Study questions: a minibinder for an exposed strand edge and a greasy helix

This site poses a mixed chemical problem. The target offers a strand, D71 to A75, whose backbone can pair with a strand from a binder. Beside it lies a helix whose Y27, L31 and L35 want nonpolar company, with W37 just beyond. Acidic residues, among them E24, E30, E78 and D100, are scattered around these surfaces, so a binder must bury grease without stranding charge. The target is an unannotated protein from Actinomycetes, and the binder is an 88-residue minibinder. Every structure and every verdict here comes from computation; nothing has been measured at the bench.

Target sequence: MAHHEVDIKNWRGNIGRAGFHPDERAYLDELIDQLGWVDLGRSLAGEGPGPYTWWSYRGQAFDNDAGWRIDYQIATPELADLARSATVHRSPSYGERWSDHAPLSVEFDLQ

Starting binder, the first template: HDRRAYRDMIAALRELAEEGPLILVSVTFDPRGGRILLTIRITVINADTGRIIDQFEDSVFLGVSDAAEDAFFSSIASRLRAVRRRLQ

Predicted starting complex, target first:
Amino acid sequence: MAHHEVDIKNWRGNIGRAGFHPDERAYLDELIDQLGWVDLGRSLAGEGPGPYTWWSYRGQAFDNDAGWRIDYQIATPELADLARSATVHRSPSYGERWSDHAPLSVEFDLQ
Amino acid sequence: HDRRAYRDMIAALRELAEEGPLILVSVTFDPRGGRILLTIRITVINADTGRIIDQFEDSVFLGVSDAAEDAFFSSIASRLRAVRRRLQ
Repeated sequence: MAHHEVDIKNWRGNIGRAGFHPDERAYLDELIDQLGWVDLGRSLAGEGPGPYTWWSYRGQAFDNDAGWRIDYQIATPELADLARSATVHRSPSYGERWSDHAPLSVEFDLQ
Repeated sequence: HDRRAYRDMIAALRELAEEGPLILVSVTFDPRGGRILLTIRITVINADTGRIIDQFEDSVFLGVSDAAEDAFFSSIASRLRAVRRRLQ
């Protein structure tokens, strides 16, 4: 269950950096794997790269979509079955950003 | 670093889930000047009504203090067990 490569665009060049350090990844791995709960961002988005939730303000990271998936919603299996959609609200352009994170929203059919 | 406190939080999550509520764990790793700010938000939902039973959030910097990290996870575990006791 090593989804680290699909969660960061340049994973090889980022091994050991903040945000991709083995200890940080291990926290997420233990949470998901040991609980057997559902990573809703991955589950609803499929196996492709991302969906990224963060782009550095530096360089061309946003414009080149050199992002990271570092915002997670992890649900008990029954709650995950009620999830209808997961959306990352990426700004249309760099200039319209008001945060280096894009919100991740999940809609649930609870009642 | 020994991650016993973290594994205890995971155990507390599992124990609470066994009581029947739906649980959402929201996790953010926020890069801040060479450090990572970890934020965990827990939302506990009544499975029958869809209403929120409890919701709380806390944050800790990773890689700065092992004691601070352990206290962070232990505090979350304690809150989860308090919620569990309310449901028993």

In the starting model, the binder's helix 1 lies against the target helix, and its strand 1 pairs with the target strand. In each problem, one mutant is compared with the current template.

Problem: You are asked to check a mutant for a colleague. F29 sits in the binder's strand 1. Is the F29I version a better binder than the template?

Solution: No, the two are predicted to be on par, so F29 stays. The phenylalanine packs on the target's E24, L28 and Y72. The smaller isoleucine gives these up and packs on M1 and I70 instead. Backbone pairing with I70 survives, and the backbone at 29 also gains a hydrogen bond to H101. Probably the new contacts make up for the lost aromatic ring.

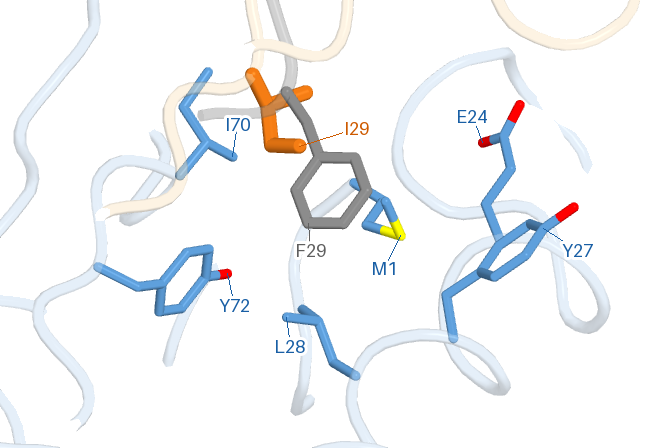
Close-up of F29I, with the old side chain gray, the new one orange and target residues, including E24, I70 and Y72, blue. In every panel, a dashed line is a polar contact in that particular model; the text follows the consensus of the predictions, so the two can differ.

Problem: A17 lies near the end of the binder's helix 1. Would A17H be considered an affinity-maturing change?

Solution: No, predicted affinity stays flat, and the template keeps A17. Alanine makes a small contact with the target's W37. Histidine keeps that contact, adds packing on T76 and forms a hydrogen bond to E78. The contacts look richer, yet the prediction does not improve, and they do not explain why.

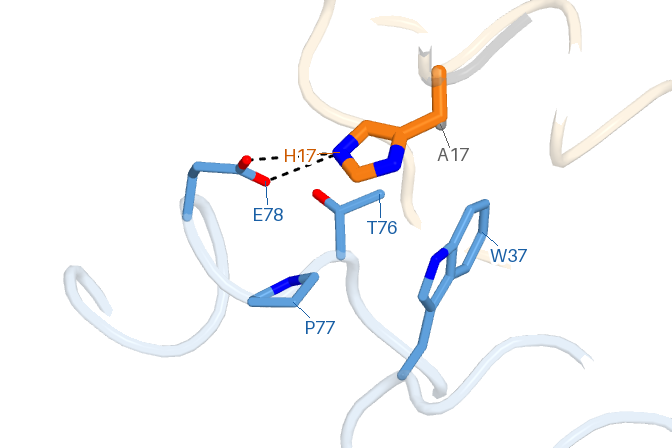
Close-up of A17H beside target residues W37, T76, P77 and E78.

Problem: Y6 is on the binder's helix 1. Judge the Y6F mutant: does predicted binding to the target drop?

Solution: No, it is predicted to hold steady, and Y6 remains in the template. Tyrosine packs on the target's Y27 and E30, and its side chain hydrogen-bonds to the backbone of Y27. Phenylalanine has no hydroxyl, so that bond goes, but the ring still packs on both residues and reaches L31 as well. A plausible reading is that the added nonpolar contact offsets the lost polar one.

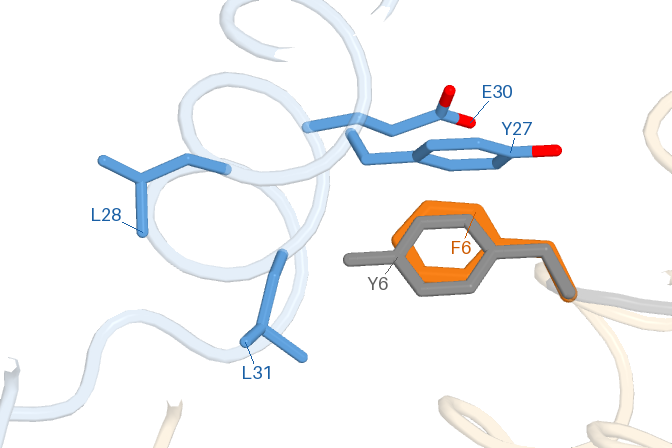
Close-up of Y6F with target residues Y27, L28, E30 and L31.

Problem: Three mutations arrive together: R14D in helix 1, and V25A and D30G in strand 1. Does R14D/V25A/D30G help or hurt?

Solution: Neither, by prediction, and none of the three is carried forward. R14 loses its side-chain hydrogen bond to the backbone of the target's Q34, and D14 packs on L35 instead. A25 keeps the backbone pairing with I74 but no longer packs on W37. G30 gives up the hydrogen bond to H101, though it also removes a negative charge that sat close to D100. Relief of that repulsion may balance some of the losses, but the mutations were never separated, so no single one can be judged.

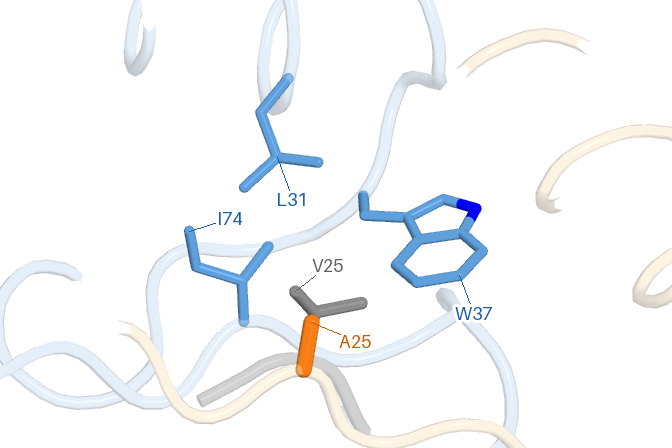
Close-up of V25A, one of the three mutations, with target residues L31, W37 and I74.

Problem: Another triple mutant combines V25I in strand 1, I36P in the loop before strand 2, and L37I at the start of strand 2. Is V25I/I36P/L37I a better binder than the template?

Solution: Yes, it is the better binder by prediction, and all three mutations enter the template. I25 makes the same contacts as V25, packing on the target's W37 and pairing with I74 through the backbone. P36 makes less contact with A18 and G19 than I36 did, and position 37 has no steady contact before or after. Elsewhere, the binder's F29 now packs on G19 and I70 but leaves Y72, R32 forms a salt bridge with D100, and D30 loses H101. The gain belongs to the set; nothing here isolates its source.

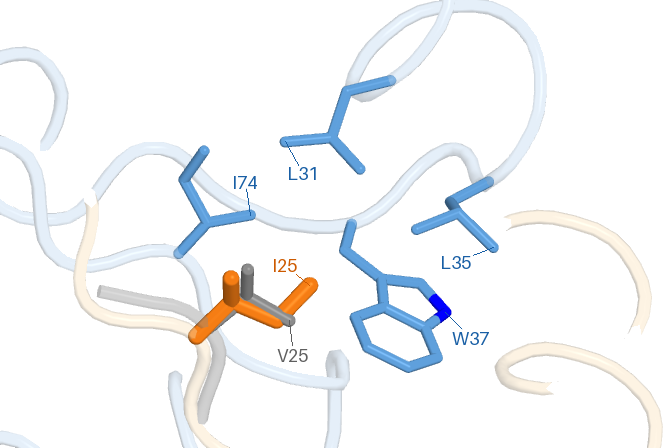
Close-up of V25I, one of the three mutations, with target residues L31, L35, W37 and I74.

Problem: T49 sits in a binder loop at the rim of the interface. Would T49Q be considered an affinity-maturing change?

Solution: No, predicted affinity stays flat, and T49 is kept. Threonine only grazes the target's Q111, and the longer glutamine does no more. The model also loses the hydrogen bond between the binder's S26 and the target's Q73. With so little contact at position 49, a small effect is unsurprising.

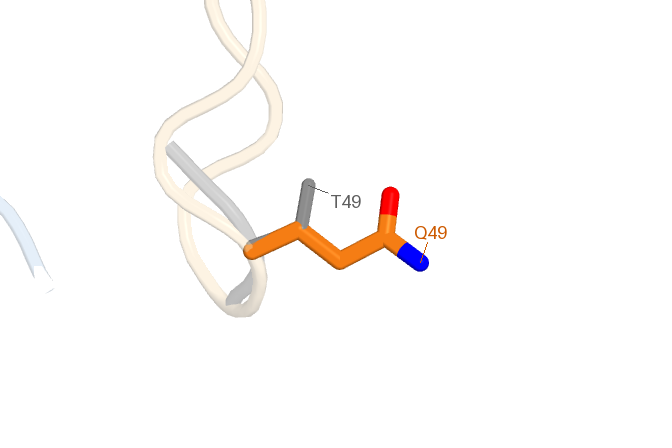
Close-up of T49Q, where no target residue is close enough to be drawn.

Problem: Y6F returns, now in a template that carries I25, P36 and I37. Does predicted binding drop this time?

Solution: No, it is predicted to climb, and F6 joins the template. Y6 was packing on the target's Y27 and hydrogen-bonding to its backbone. F6 drops the bond, keeps Y27 and adds packing on E30 and L31, while the binder's P36 now packs on A18. The purely nonpolar ring may suit this greasy patch better. Since the same swap made no difference in the original template, its value seems to depend on the surroundings.

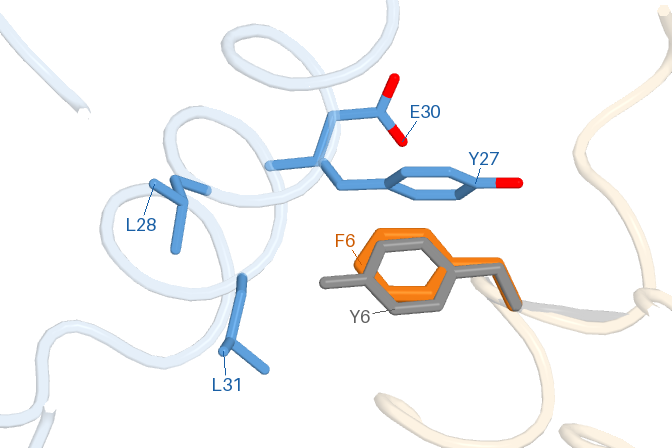
Close-up of Y6F in the later template, with target residues Y27, L28, E30 and L31.

Problem: L38 is in the binder's strand 2. Does L38M help or hurt?

Solution: It hurts, according to the prediction, so L38 stays. Leucine packs on the target's M1, whereas methionine finds no steady partner. Around it, the binder's F29 leaves G19 and E24 for Y72. R3 exchanges its hydrogen bond to the backbone of D23 for a salt bridge with E30, and R7 packs on E30 too. The lost nonpolar contact with M1 is the likeliest local cause, though the wider shifts blur the picture.

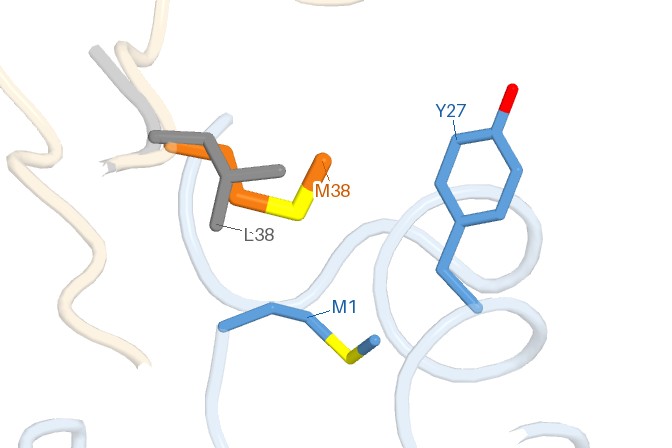
Close-up of L38M with target residues M1 and Y27.

Problem: M9 lies on the binder's helix 1. Is the M9N version a better binder than the template?

Solution: No, it is predicted to be the poorer binder, and M9 is retained. Methionine just brushes the target's L31, and asparagine just brushes Y27, so the direct change is small. The neighbors lose more: R3 no longer packs on Y27, F6 leaves L31, and R7 loses its salt bridge with E30. A polar amide is probably a poor fit beside this nonpolar surface.

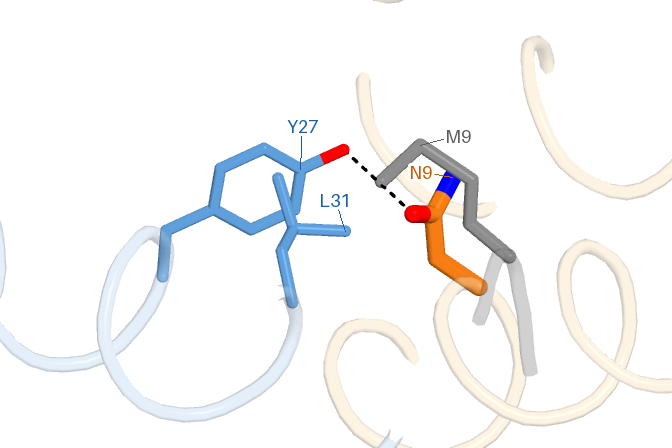
Close-up of M9N with target residues Y27 and L31.

Problem: R3 sits in the loop leading into helix 1. Would R3A be considered an affinity-maturing change?

Solution: No, it is predicted to erode affinity, and R3 stays in place. The arginine side chain hydrogen-bonds to the backbone of the target's D23 and packs on Y27. Alanine reaches neither, and the binder's I10 also stops packing on E30. The simplest inference is that alanine is too short, and lacks the polar group, to do arginine's work.

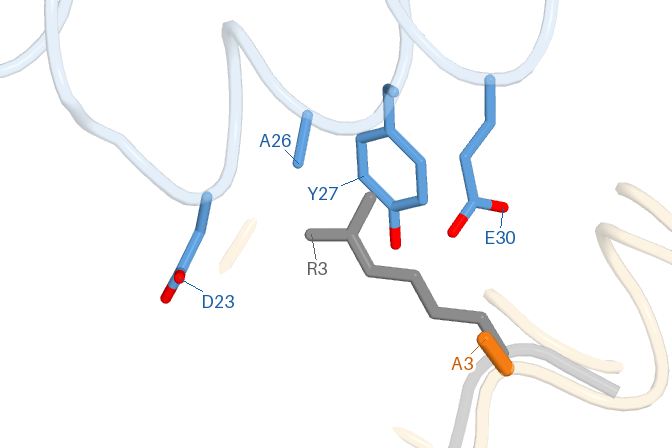
Close-up of R3A with target residues D23, A26, Y27 and E30.

Problem: A17H is tried again, this time in the template with F6. Does predicted binding drop?

Solution: No, it is expected to hold steady, just as before, and A17 remains. Histidine again keeps W37, adds packing on T76 and hydrogen-bonds to the target's E78. Two templates now agree that these extra contacts bring no predicted gain. The contacts alone do not say why.

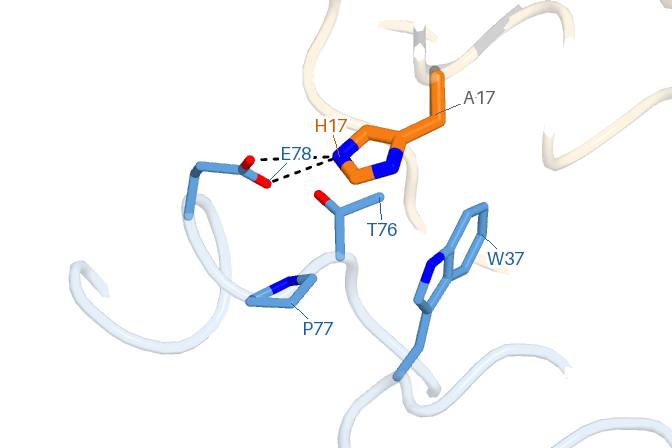
Close-up of A17H in the later template, with target residues W37, T76, P77 and E78.

Problem: I45 is in the binder's strand 2. Does I45Y help or hurt?

Solution: Neither, by prediction, and the template keeps I45. Isoleucine packs on the target's L79, and so does tyrosine. The bulkier aromatic ring picks up no further partner, which fits the unchanged verdict.

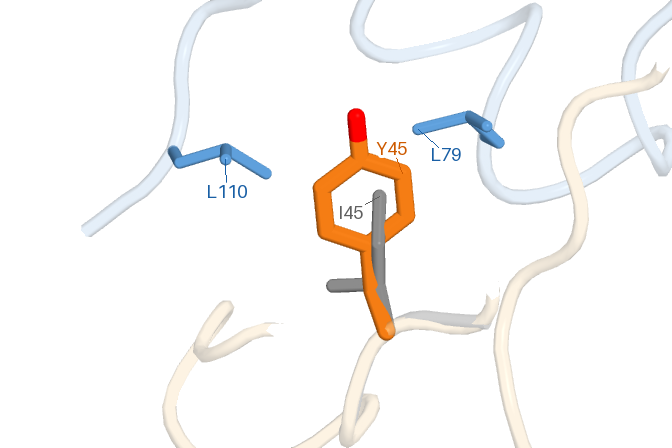
Close-up of I45Y with target residues L79 and L110.

Problem: L22 opens the binder's strand 1. Is the L22Q mutant a better binder than the template?

Solution: No, they are predicted to be on par, and L22 stays. Leucine packs on the target's E78 and L79. Glutamine keeps both contacts, and its side chain adds hydrogen bonds to T76, E78 and the backbone of L79. Meanwhile, the binder's L24 stops packing on L79. The new polar contacts may be offset by that loss of nonpolar packing.

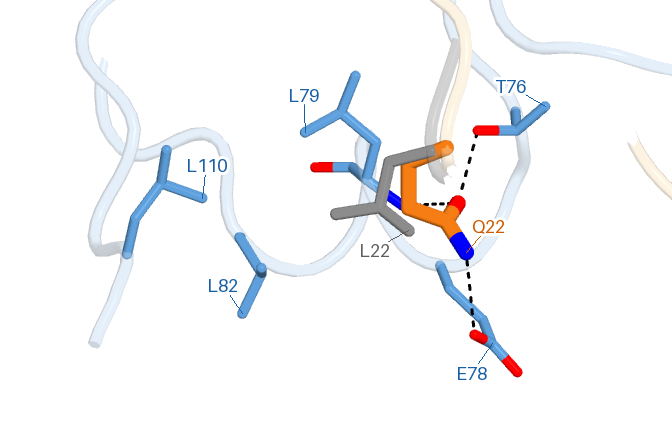
Close-up of L22Q with target residues T76, E78, L79, L82 and L110.

Problem: L24 sits in the middle of strand 1. Would L24V be considered an affinity-maturing change?

Solution: No, predicted affinity stays flat, and L24 is kept. Leucine packs on the target's Q73, A75, L79 and F108. Valine, one carbon shorter, holds the first three and loses F108. Nearby, the binder's I25 gains packing on I74, while A17 leaves W37, I45 leaves L79, and S26 drops its bond to Q73. Most of the nonpolar contact at position 24 survives, which may be why the change is tolerated.

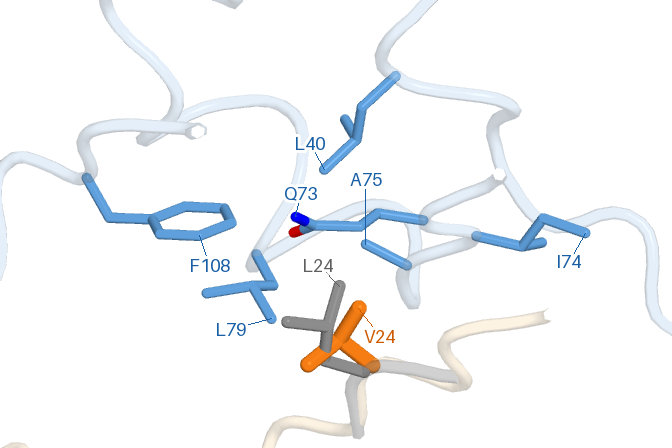
Close-up of L24V with target residues L40, Q73, I74, A75, L79 and F108.

Problem: G63 lies in the loop before the binder's helix 2. Judge G63Y: does predicted binding drop?

Solution: No, it is predicted to climb, and Y63 enters the template. Glycine has no side chain and no steady target contact. Tyrosine packs on the target's H21 and E24 and hydrogen-bonds to E24. The binder's R14 also packs on L35, although R3 loses the backbone of D23, F6 leaves L31, and R7 loses its salt bridge with E30. The likely benefit is an aromatic, polar-tipped side chain where there was none.

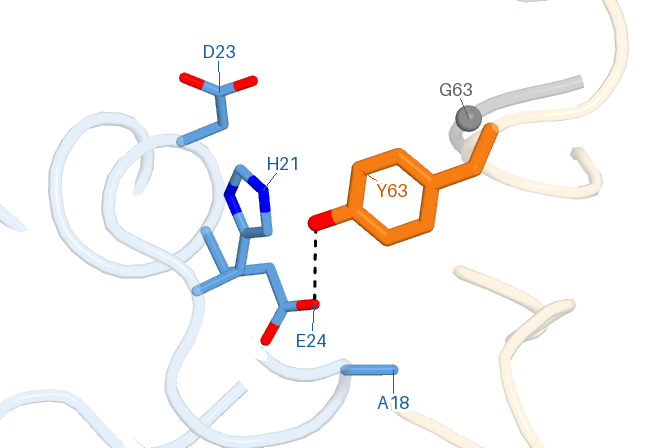
Close-up of G63Y with target residues A18, H21, D23 and E24.

Problem: S26 is in strand 1, facing the target's Q73. Does S26V help or hurt?

Solution: Neither, by prediction, so S26 stays. Serine hydrogen-bonds to Q73, while valine packs on it. One polar contact gives way to one nonpolar contact, a trade that may roughly cancel.

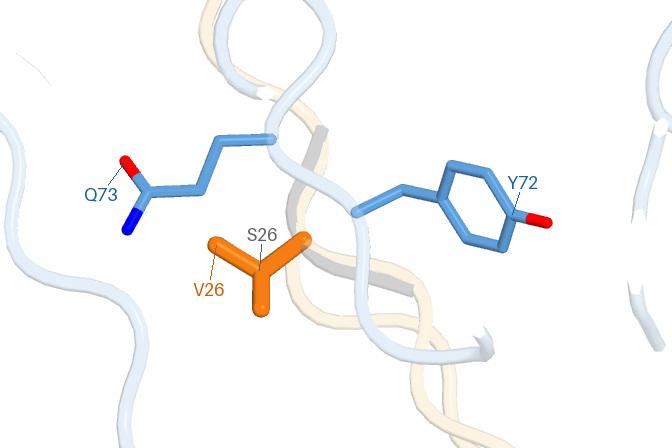
Close-up of S26V with target residues Y72 and Q73.

The best design overall is therefore the template that gained Y63, carrying Y6F, V25I, I36P, L37I and G63Y. It is predicted to be far better than the starting binder, and its modelled interface is confident.

Final binder: HDRRAFRDMIAALRELAEEGPLILISVTFDPRGGRPILTIRITVINADTGRIIDQFEDSVFLYVSDAAEDAFFSSIASRLRAVRRRLQ

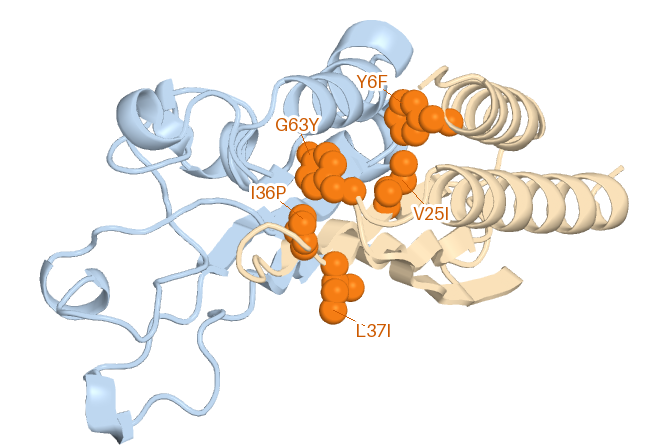
The whole final complex, with the target pale blue, the binder pale orange and the side chains that differ from the start shown as orange spheres.

What does this target want from a binder? The predictions favor a strand that pairs with the target's strand through its backbone, at binder positions 23, 25, 27 and 29, beside a helix that buries nonpolar side chains. Position 6 wants an aromatic ring; phenylalanine matches or beats tyrosine, depending on the template. I10 and L13 supply grease against L31, L35 and W37, though neither was varied. Position 9 favors methionine over polar asparagine, position 38 favors leucine over methionine, and position 3 favors arginine over alanine. At position 63, tyrosine's reach to H21 and E24 is preferred to bare glycine. Isoleucine at 25 is promising but unproven, because it came with two other mutations.

Several positions are forgiving: 17, 22, 24, 26, 29, 45 and 49 each accept the one substitution tried there without a predicted change. Extra hydrogen bonds at 17 and 22 brought no predicted gain, so a longer list of contacts is no guarantee. The predictions advise against trimming the arginine at 3 and against placing a polar amide at 9. An acidic residue at 30 sits close to the target's D100 and deserves caution, although its removal was tested only in company.